Substitutions in a minibinder directed at LptC

The binder covered an exposed β-strand edge and the adjoining loops near the C-terminus of LptC, the periplasmic protein of the lipopolysaccharide export ABC transporter, from Sphingobacteriaceae. All structures and changes in binding described here were predicted computationally, and none was confirmed by measurement.

Target sequence: MFFSKLKHSFNISIAALLAAMFFSACENDLKKIQEISELEAIKPIERSSNVEITFSDSNKVKAVVEAPVMLSHTTDSPYREMPNGVKITFYENLKPVNVITANTGVLKEGKDVLVELHKNVVAKNEQGDIFKSEELIWSGKDKKIHSNQPVQILMKTGDIINGTSFVSNESFYPYTIEQSTGIFNVKEDAGLQ

Starting sequence of the 63-residue binder: MIEIDLKETEDGKPRVDFDGKVTFSKENILKIKKLASKERKKPIDKNGSPSINHKFYLVLPEQ

Predicted starting complex, target first:
């Protein structure tokens, strides 16, 4: 009787131990699934330093993208991040015609290049006009540069244009601005700085 | 055709407000500055106001 009660109690303890092992196995499987999901969500990201990417059209340099850091994501829709600054120089006949800088950028390469620039975007064209905004998008398909954020242009003449949106060619001249306000130096002769 | 609103900044510079899309080419900038200069130099109207703070229309090439 006492031995049977101890054996029954031992069997109950074994069953409880086995149940605990099942719960531990489920918990470990969930942790492993979470770790795999986190690894797949991160995916191998190739980090490169001091990157220079040249875009050519008809064997002529069209644009050069430079970044101190580039994070390349190898997803179904691959893209590259430039979190520590980006510079794009556009060329015509081996001459730089537009230089753009920003704090961050995203490069998407499909059939046509797309670059999105954000934060402290500054561009300078051949005319000496300085563009400032928080956003600039380069569409290789359209061969255009645009922004849907507020923009400011400081011209070499000291004239200032503000607007709600911006569109230009890759040379940043001429440009089209929506709902603009211009402040002009008409008394100081329009041609001088 | 673009509606233009000629105004003045606090420090006396011409301010031009554009209602719509404007392409800023060298030619269009010169047209805008010439028109703003011309409208500023108009004599005082019957109301005693200079020719600042009025609307007018400018024809610019469209894209």
């Amino acid at each position: 009787m006492f031995f049977s009660k101890l054996k029954h109690s031992f069997n109950i303890s074994i069953a409880a131990l086995l149940a605990a092992m099942f719960f531990s196995a489920c918990e470990n499987d969930l942790k492993k699934i979470q770790e795999i999901s986190e690894l797949e969500a991160i995916k191998p990201i190739e980090r490169s330093s001091n990157v220079e990417i040249t875009f050519s059209d008809s064997n002529k340099v069209k644009a050069v993208v430079e970044a101190p850091v580039m994070l390349s994501h190898t997803t179904d829709s691959p893209y590259r991040e430039m979190p520590n600054g980006v510079k794009i120089t556009f060329y015509e006949n081996l001459k730089p015609v537009n230089v753009i800088t920003a704090n961050t950028g995203v490069l998407k390469e499909g059939k046509d290049v797309l670059v999105e620039l954000h934060k402290n975007v500054v561009a300078k064209n051949e005319q000496g006009d300085i563009f400032k905004s928080e956003e600039l998008i380069w569409s290789g398909k359209d061969k255009k540069i645009h922004s849907n954020q507020p923009v400011q242009i400081l011209m070499k003449t000291g004239d200032i244009i503000n607007g709600t949106s911006f569109v230009s060619n890759e040379s940043f001249y001429p440009y089209t601005i929506e709902q603009s306000t211009g402040i002009f130096n008409v008394k100081e002769d329009a041609g001088l700085q | 055709m673009i509606e233009i609103d000629l105004k003045e900044t606090e420090d006396g510079k011409p301010r031009v407000d554009f209602d719509g899309k404007v392409t800023f080419s060298k030619e269009n900038i010169l047209k805008i500055k010439k028109l703003a200069s011309k409208e500023r130099k108009k004599p005082i109207d019957k109301n005693g106001s200079p020719s600042i703070n009025h609307k007018f229309y400018l024809v610019l090439p469209e894209q």

In the starting model, the binder's second and third strands formed backbone hydrogen bonds along the target from Y175 to F184, while its first helix lay against target M155, D159, F184 and V186. Each mutant was made from, and compared with, the best design so far, termed the baseline.

1. The sequence containing K to Q at position 13 and Q to N at position 63 was predicted to bind the target more loosely. Binder K13 had rested against target I183, which the shorter glutamine only grazed, and binder K33 lost contact with target V186. Position 63 made no steady contact in either form, so reduced cover of I183 was the likelier cause. The baseline was retained.

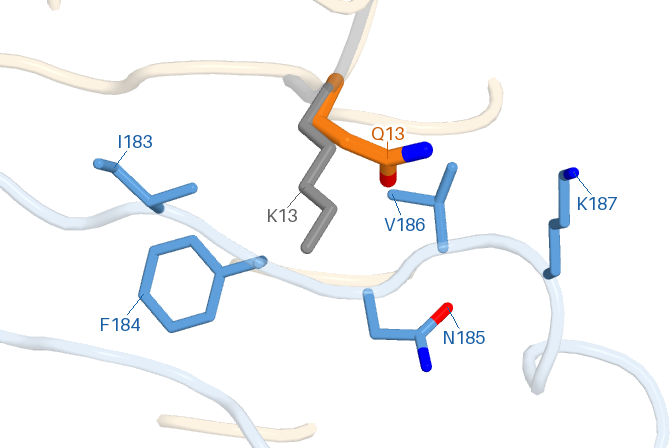
K to Q at position 13 near target I183 to K187, with the old side chain gray, the new one orange and target residues blue. The close-ups each come from a single predicted structure, whose polar contacts are dashed; the text counts only contacts that most of the models share.

2. The substitutions D to Q at position 17 and T to A at position 23 gave a looser predicted binder than the baseline. Binder D17 had hydrogen-bonded to target T181, which glutamine scarcely reached. Binder T23 had packed against target P174 and hydrogen-bonded to T176, and alanine, lacking the hydroxyl and the branch, did neither. Either loss could have contributed, and neither substitution was kept.

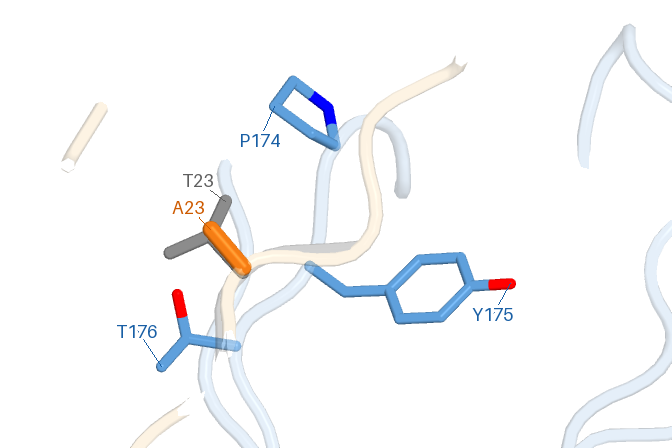
T to A at position 23, beside target P174, Y175 and T176.

3. For the mutant with G to D at position 20 and L to A at position 35, the computed affinity improved. The contacts did not explain this gain. Binder G20 had formed a backbone hydrogen bond with target Q179, which the aspartate only brushed, and the bond from binder D19 to Q179 also disappeared. Position 35 had no steady contact before or after. Both substitutions entered the baseline.

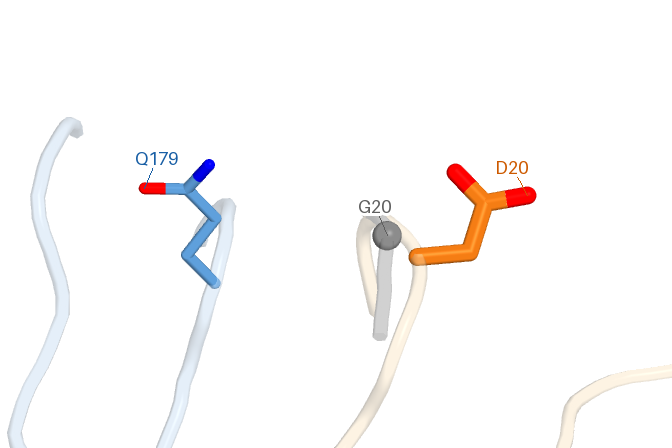
G to D at position 20, beside target Q179.

4. Taken together, R to I at position 15, L to K at position 30 and P to L at position 43 seemed neutral for predicted binding. On the second strand, isoleucine gave up the arginine's packing against target T181. On the helix, lysine lost the leucine's contact with target L192, while position 43 stayed clear of the target. These contacts appeared dispensable, unless opposing effects had cancelled. The baseline stood.

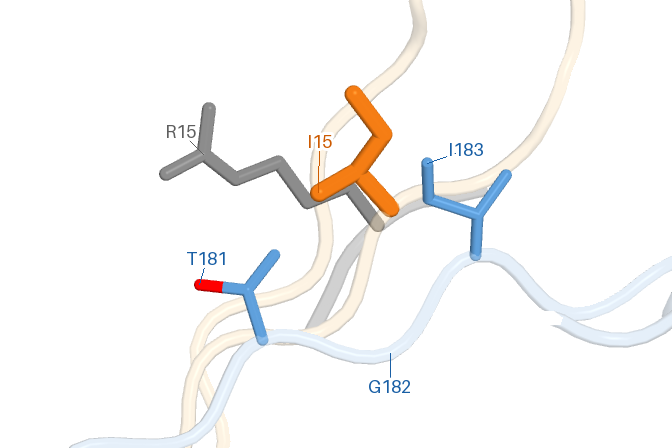
R to I at position 15, beside target T181, G182 and I183.

5. Introducing K to L at position 13 and R to M at position 15 left the predicted affinity about unchanged. Leucine preserved the lysine's packing on target I183, and methionine reached both T181 and I183 where arginine had rested on T181 alone. The positive charges thus seemed unnecessary here, with hydrocarbon able to serve instead. Neither substitution was carried forward.

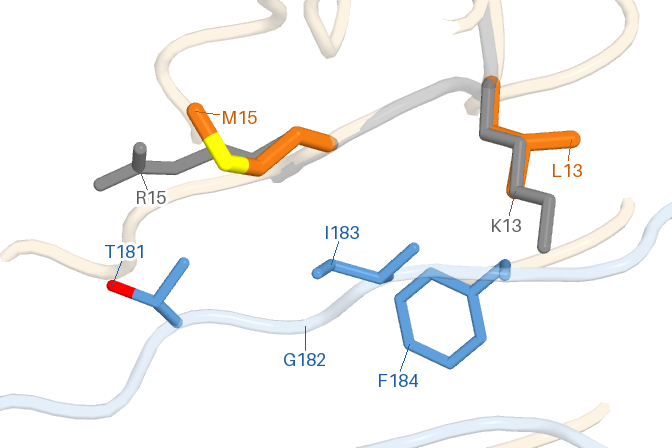
R to M at position 15 and K to L at position 13, along target T181 to F184.

6. The mutant combining S to A at position 25 and K to E at position 33 was a much weaker binder in the prediction, and could not be placed reliably on the target. Binder S25 had only skimmed target Y173 and P174, whereas K33 had lain against target F184 and formed a salt bridge with D159. Glutamate would set one negative charge against another, making it the more plausible cause. The mutant was discarded.

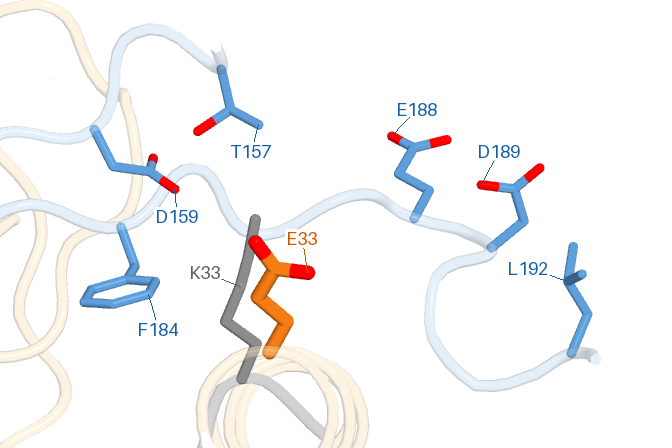
K to E at position 33, near target T157, D159 and F184.

7. The sequence containing F to N at position 18, K to Y at position 26 and K to Y at position 33 was predicted to bind far more loosely. No dependable complex emerged, so only the former contacts could be examined. Binder F18 had packed on target S180 and paired with its backbone, and K26 had made a backbone hydrogen bond to target Y173. Tyrosine could not replace the charge that K33 offered target D159. The baseline was unchanged.

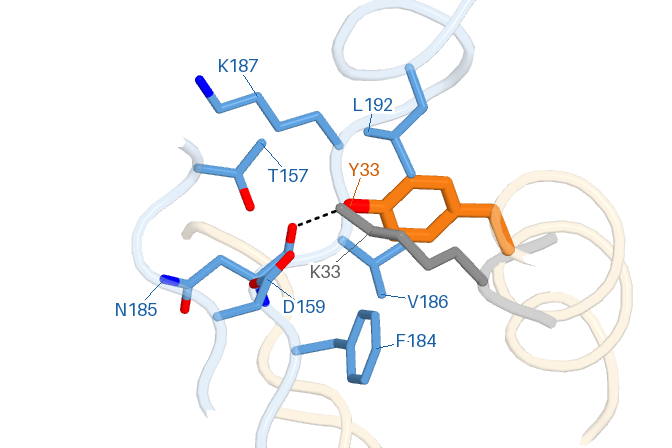
K to Y at position 33, near target D159, F184 and V186.

8. Pairing F to Y at position 18 with K to Y at position 33 produced a far looser predicted binder, again without a trustworthy placement. This mutant was also set aside. Position 26 was untouched and position 18 kept its ring, so suspicion fell on the lost salt bridge to target D159, although the added hydroxyl near target S180 could not be excluded.

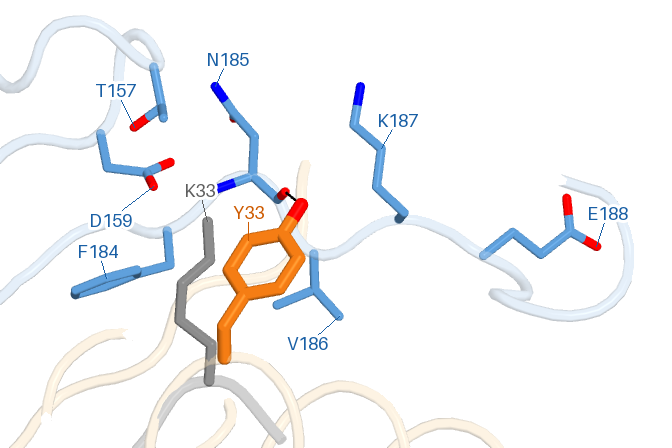
K to Y at position 33, with target D159 and F184 to E188.

9. With R to F at position 15, D to K at position 17 and L to K at position 30, the modelled affinity rose. Phenylalanine extended the arginine's contact from target T181 to I183, and lysine 17 packed on T181 in place of the aspartate's hydrogen bond. Position 30 released target L192, while binder K13 gained a hydrogen bond to target N185 and binder S37 met target V186. The flat ring may have helped, but methionine had covered the same residues without a net gain, and no substitution was isolated. All three joined the baseline.

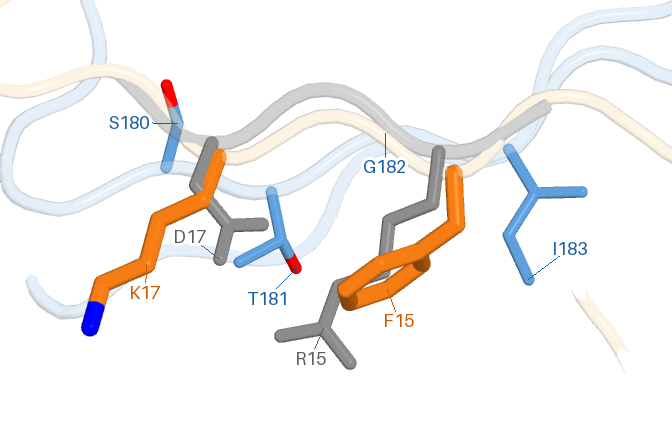
R to F at position 15 and D to K at position 17, along target S180 to I183.

10. The combination of T to I at position 9 and V to F at position 16 appeared to hurt predicted binding severely. Isoleucine, on the first strand, still lay against target I183. Phenylalanine kept the valine's backbone bond to target G182 and its contact with F184, but no longer packed on G182. Binder K13, F15 and K33 also lost contacts, suggesting that the added bulk had disturbed the fit. Neither substitution was adopted.

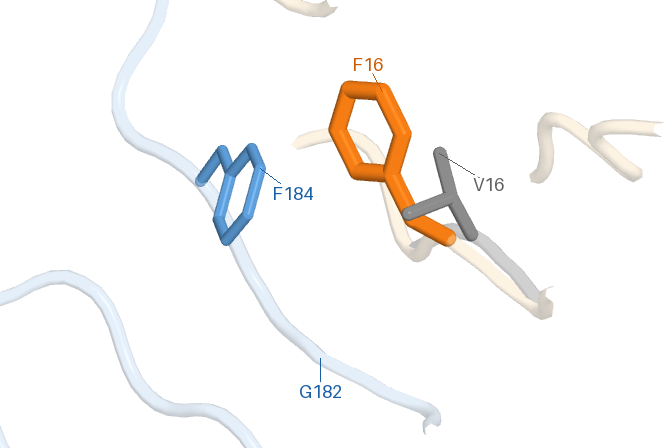
V to F at position 16, beside target G182 and F184.

11. Introducing P to L at position 14, F to L at position 15 and T to P at position 23 decreased the expected affinity. Leucine 14 preserved the proline's contacts with target F184 and V186, but leucine 15 lost the ring's packing on T181 and I183. Proline 23, like alanine earlier, forfeited the contacts with target P174 and T176, and proline generally fits poorly within a strand. The baseline was retained.

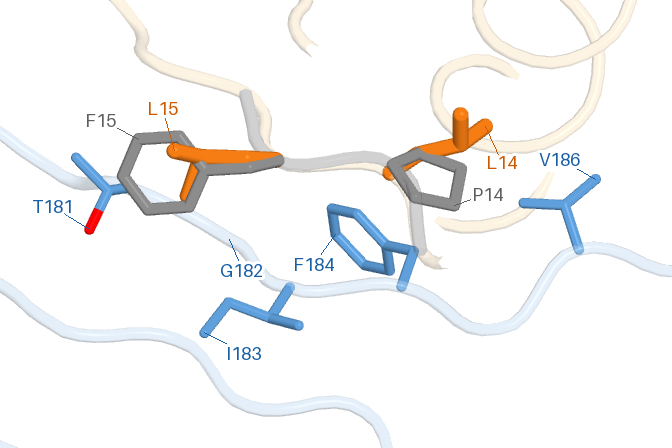
P to L at position 14 and F to L at position 15, along target T181 to F184 and V186.

12. As a variant of the baseline, the mutant with T to E at position 9, V to N at position 22 and R to M at position 40 was predicted to be much weaker. Glutamate abandoned target I183, a hydrophobic partner ill-suited to a charge. Asparagine kept the backbone bond to target I177, though it favors strands less than valine does. Methionine settled on target V186, which arginine had hardly touched, but the whole binder shifted, obscuring the individual effects. The mutant was dropped.

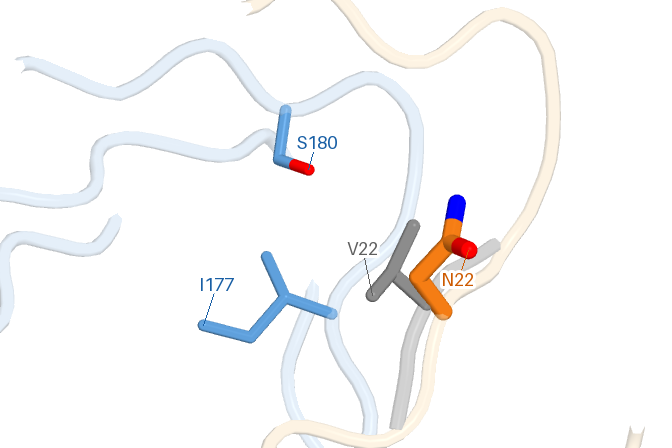
V to N at position 22, beside target I177 and S180.

13. The sequence containing T to V at position 9, K to G at position 13 and K to R at position 26 bound far more loosely in the model. Arginine maintained the backbone bond to target Y173. However, valine lost the threonine's contact with target I183, glycine removed the side chain that had reached I183 and N185, and binder F15 also left I183. Uncovering this isoleucine probably contributed, as might glycine's flexibility. The baseline stood.

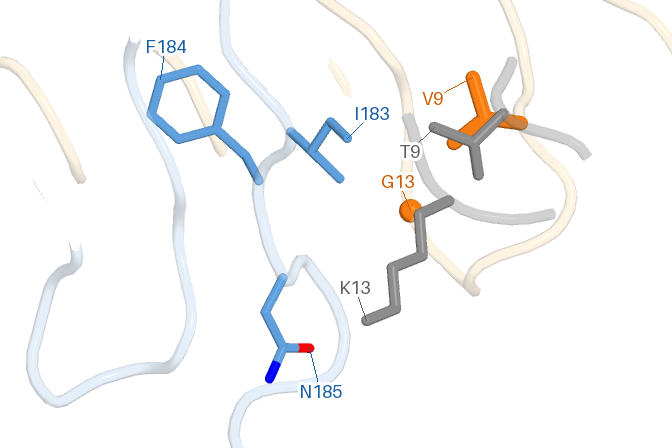
K to G at position 13 and T to V at position 9, near target I183, F184 and N185.

14. The substitutions V to F at position 16 and F to A at position 18 yielded a looser predicted binder and were not kept. Both backbone bonds survived. Alanine lost the packing on target S180 and F184, while the new ring at position 16 spread to target I161, S180 and T181. Binder T9 and F15 nevertheless left target I183. The decline was smaller than in mutant 10, perhaps because alanine made room for the ring.

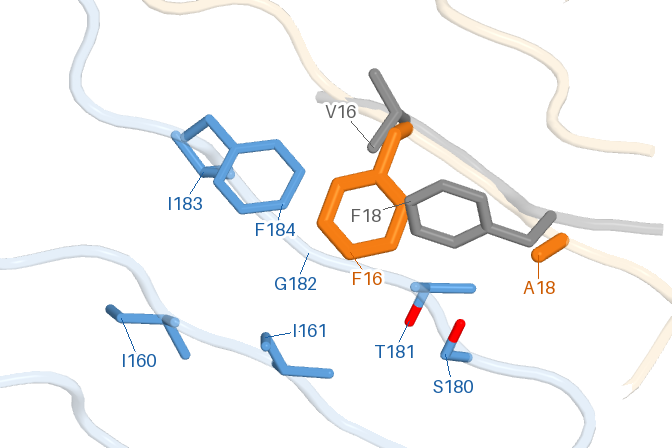
V to F at position 16 and F to A at position 18, near target I161 and S180 to F184.

15. For the mutant with F to L at position 15, K to W at position 33 and R to F at position 40, the computed affinity declined sharply. Leucine retained target I183 but lost T181, and phenylalanine 40 found no steady partner. Tryptophan lay across target F184, N185, V186 and E188, yet gave up the lysine's salt bridge to D159 and its hydrogen bond to the N185 backbone. Broader packing apparently did not compensate, and the baseline was retained.

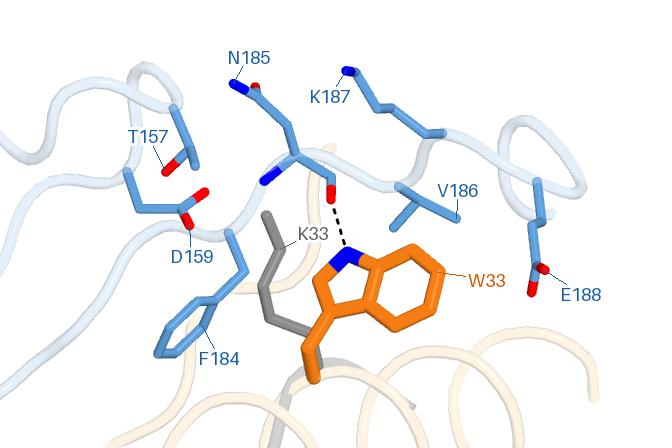
K to W at position 33, near target D159 and F184 to E188.

The best design overall was mutant 9, which carried R to F at position 15, D to K at 17, G to D at 20, L to K at 30 and L to A at 35. It was predicted to bind far better than the starting design, with a confidently modelled interface.

Final sequence: MIEIDLKETEDGKPFVKFDDKVTFSKENIKKIKKAASKERKKPIDKNGSPSINHKFYLVLPEQ

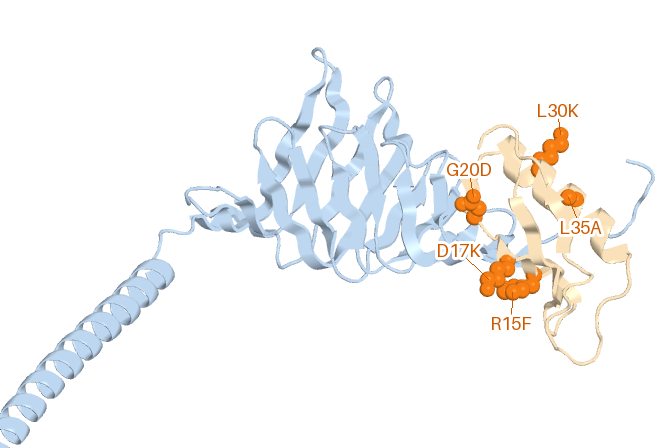
The final complex, with the target pale blue, the binder pale orange and side chains that differ from the start as orange spheres.

Overall, the predictions favored a binder that extended the target's sheet, with positions 14, 16, 18, 22 and 24 pairing with the backbone of target F184, G182, S180, I177 and Y175, respectively. Binder F24, I29 and I32, which were never varied, supplied hydrophobic contacts with target I161, M155 and F184. The clearest preference was for lysine at position 33, opposite target D159: every mutant with an acidic or aromatic residue there fared far worse, although each carried other substitutions.

Target I183 was best covered by threonine at position 9, lysine or leucine at 13 and phenylalanine at 15, with lysine at 17 on neighbouring T181. The models also favored a compact valine at position 16, phenylalanine at 18, and threonine at 23 for its hydrogen bond to target T176. Contacts with target Q179 and L192 appeared expendable. The predictions argued against losing the charge at position 33, adding bulk at 16, placing glutamine or glycine at 13, and putting alanine or proline at 23.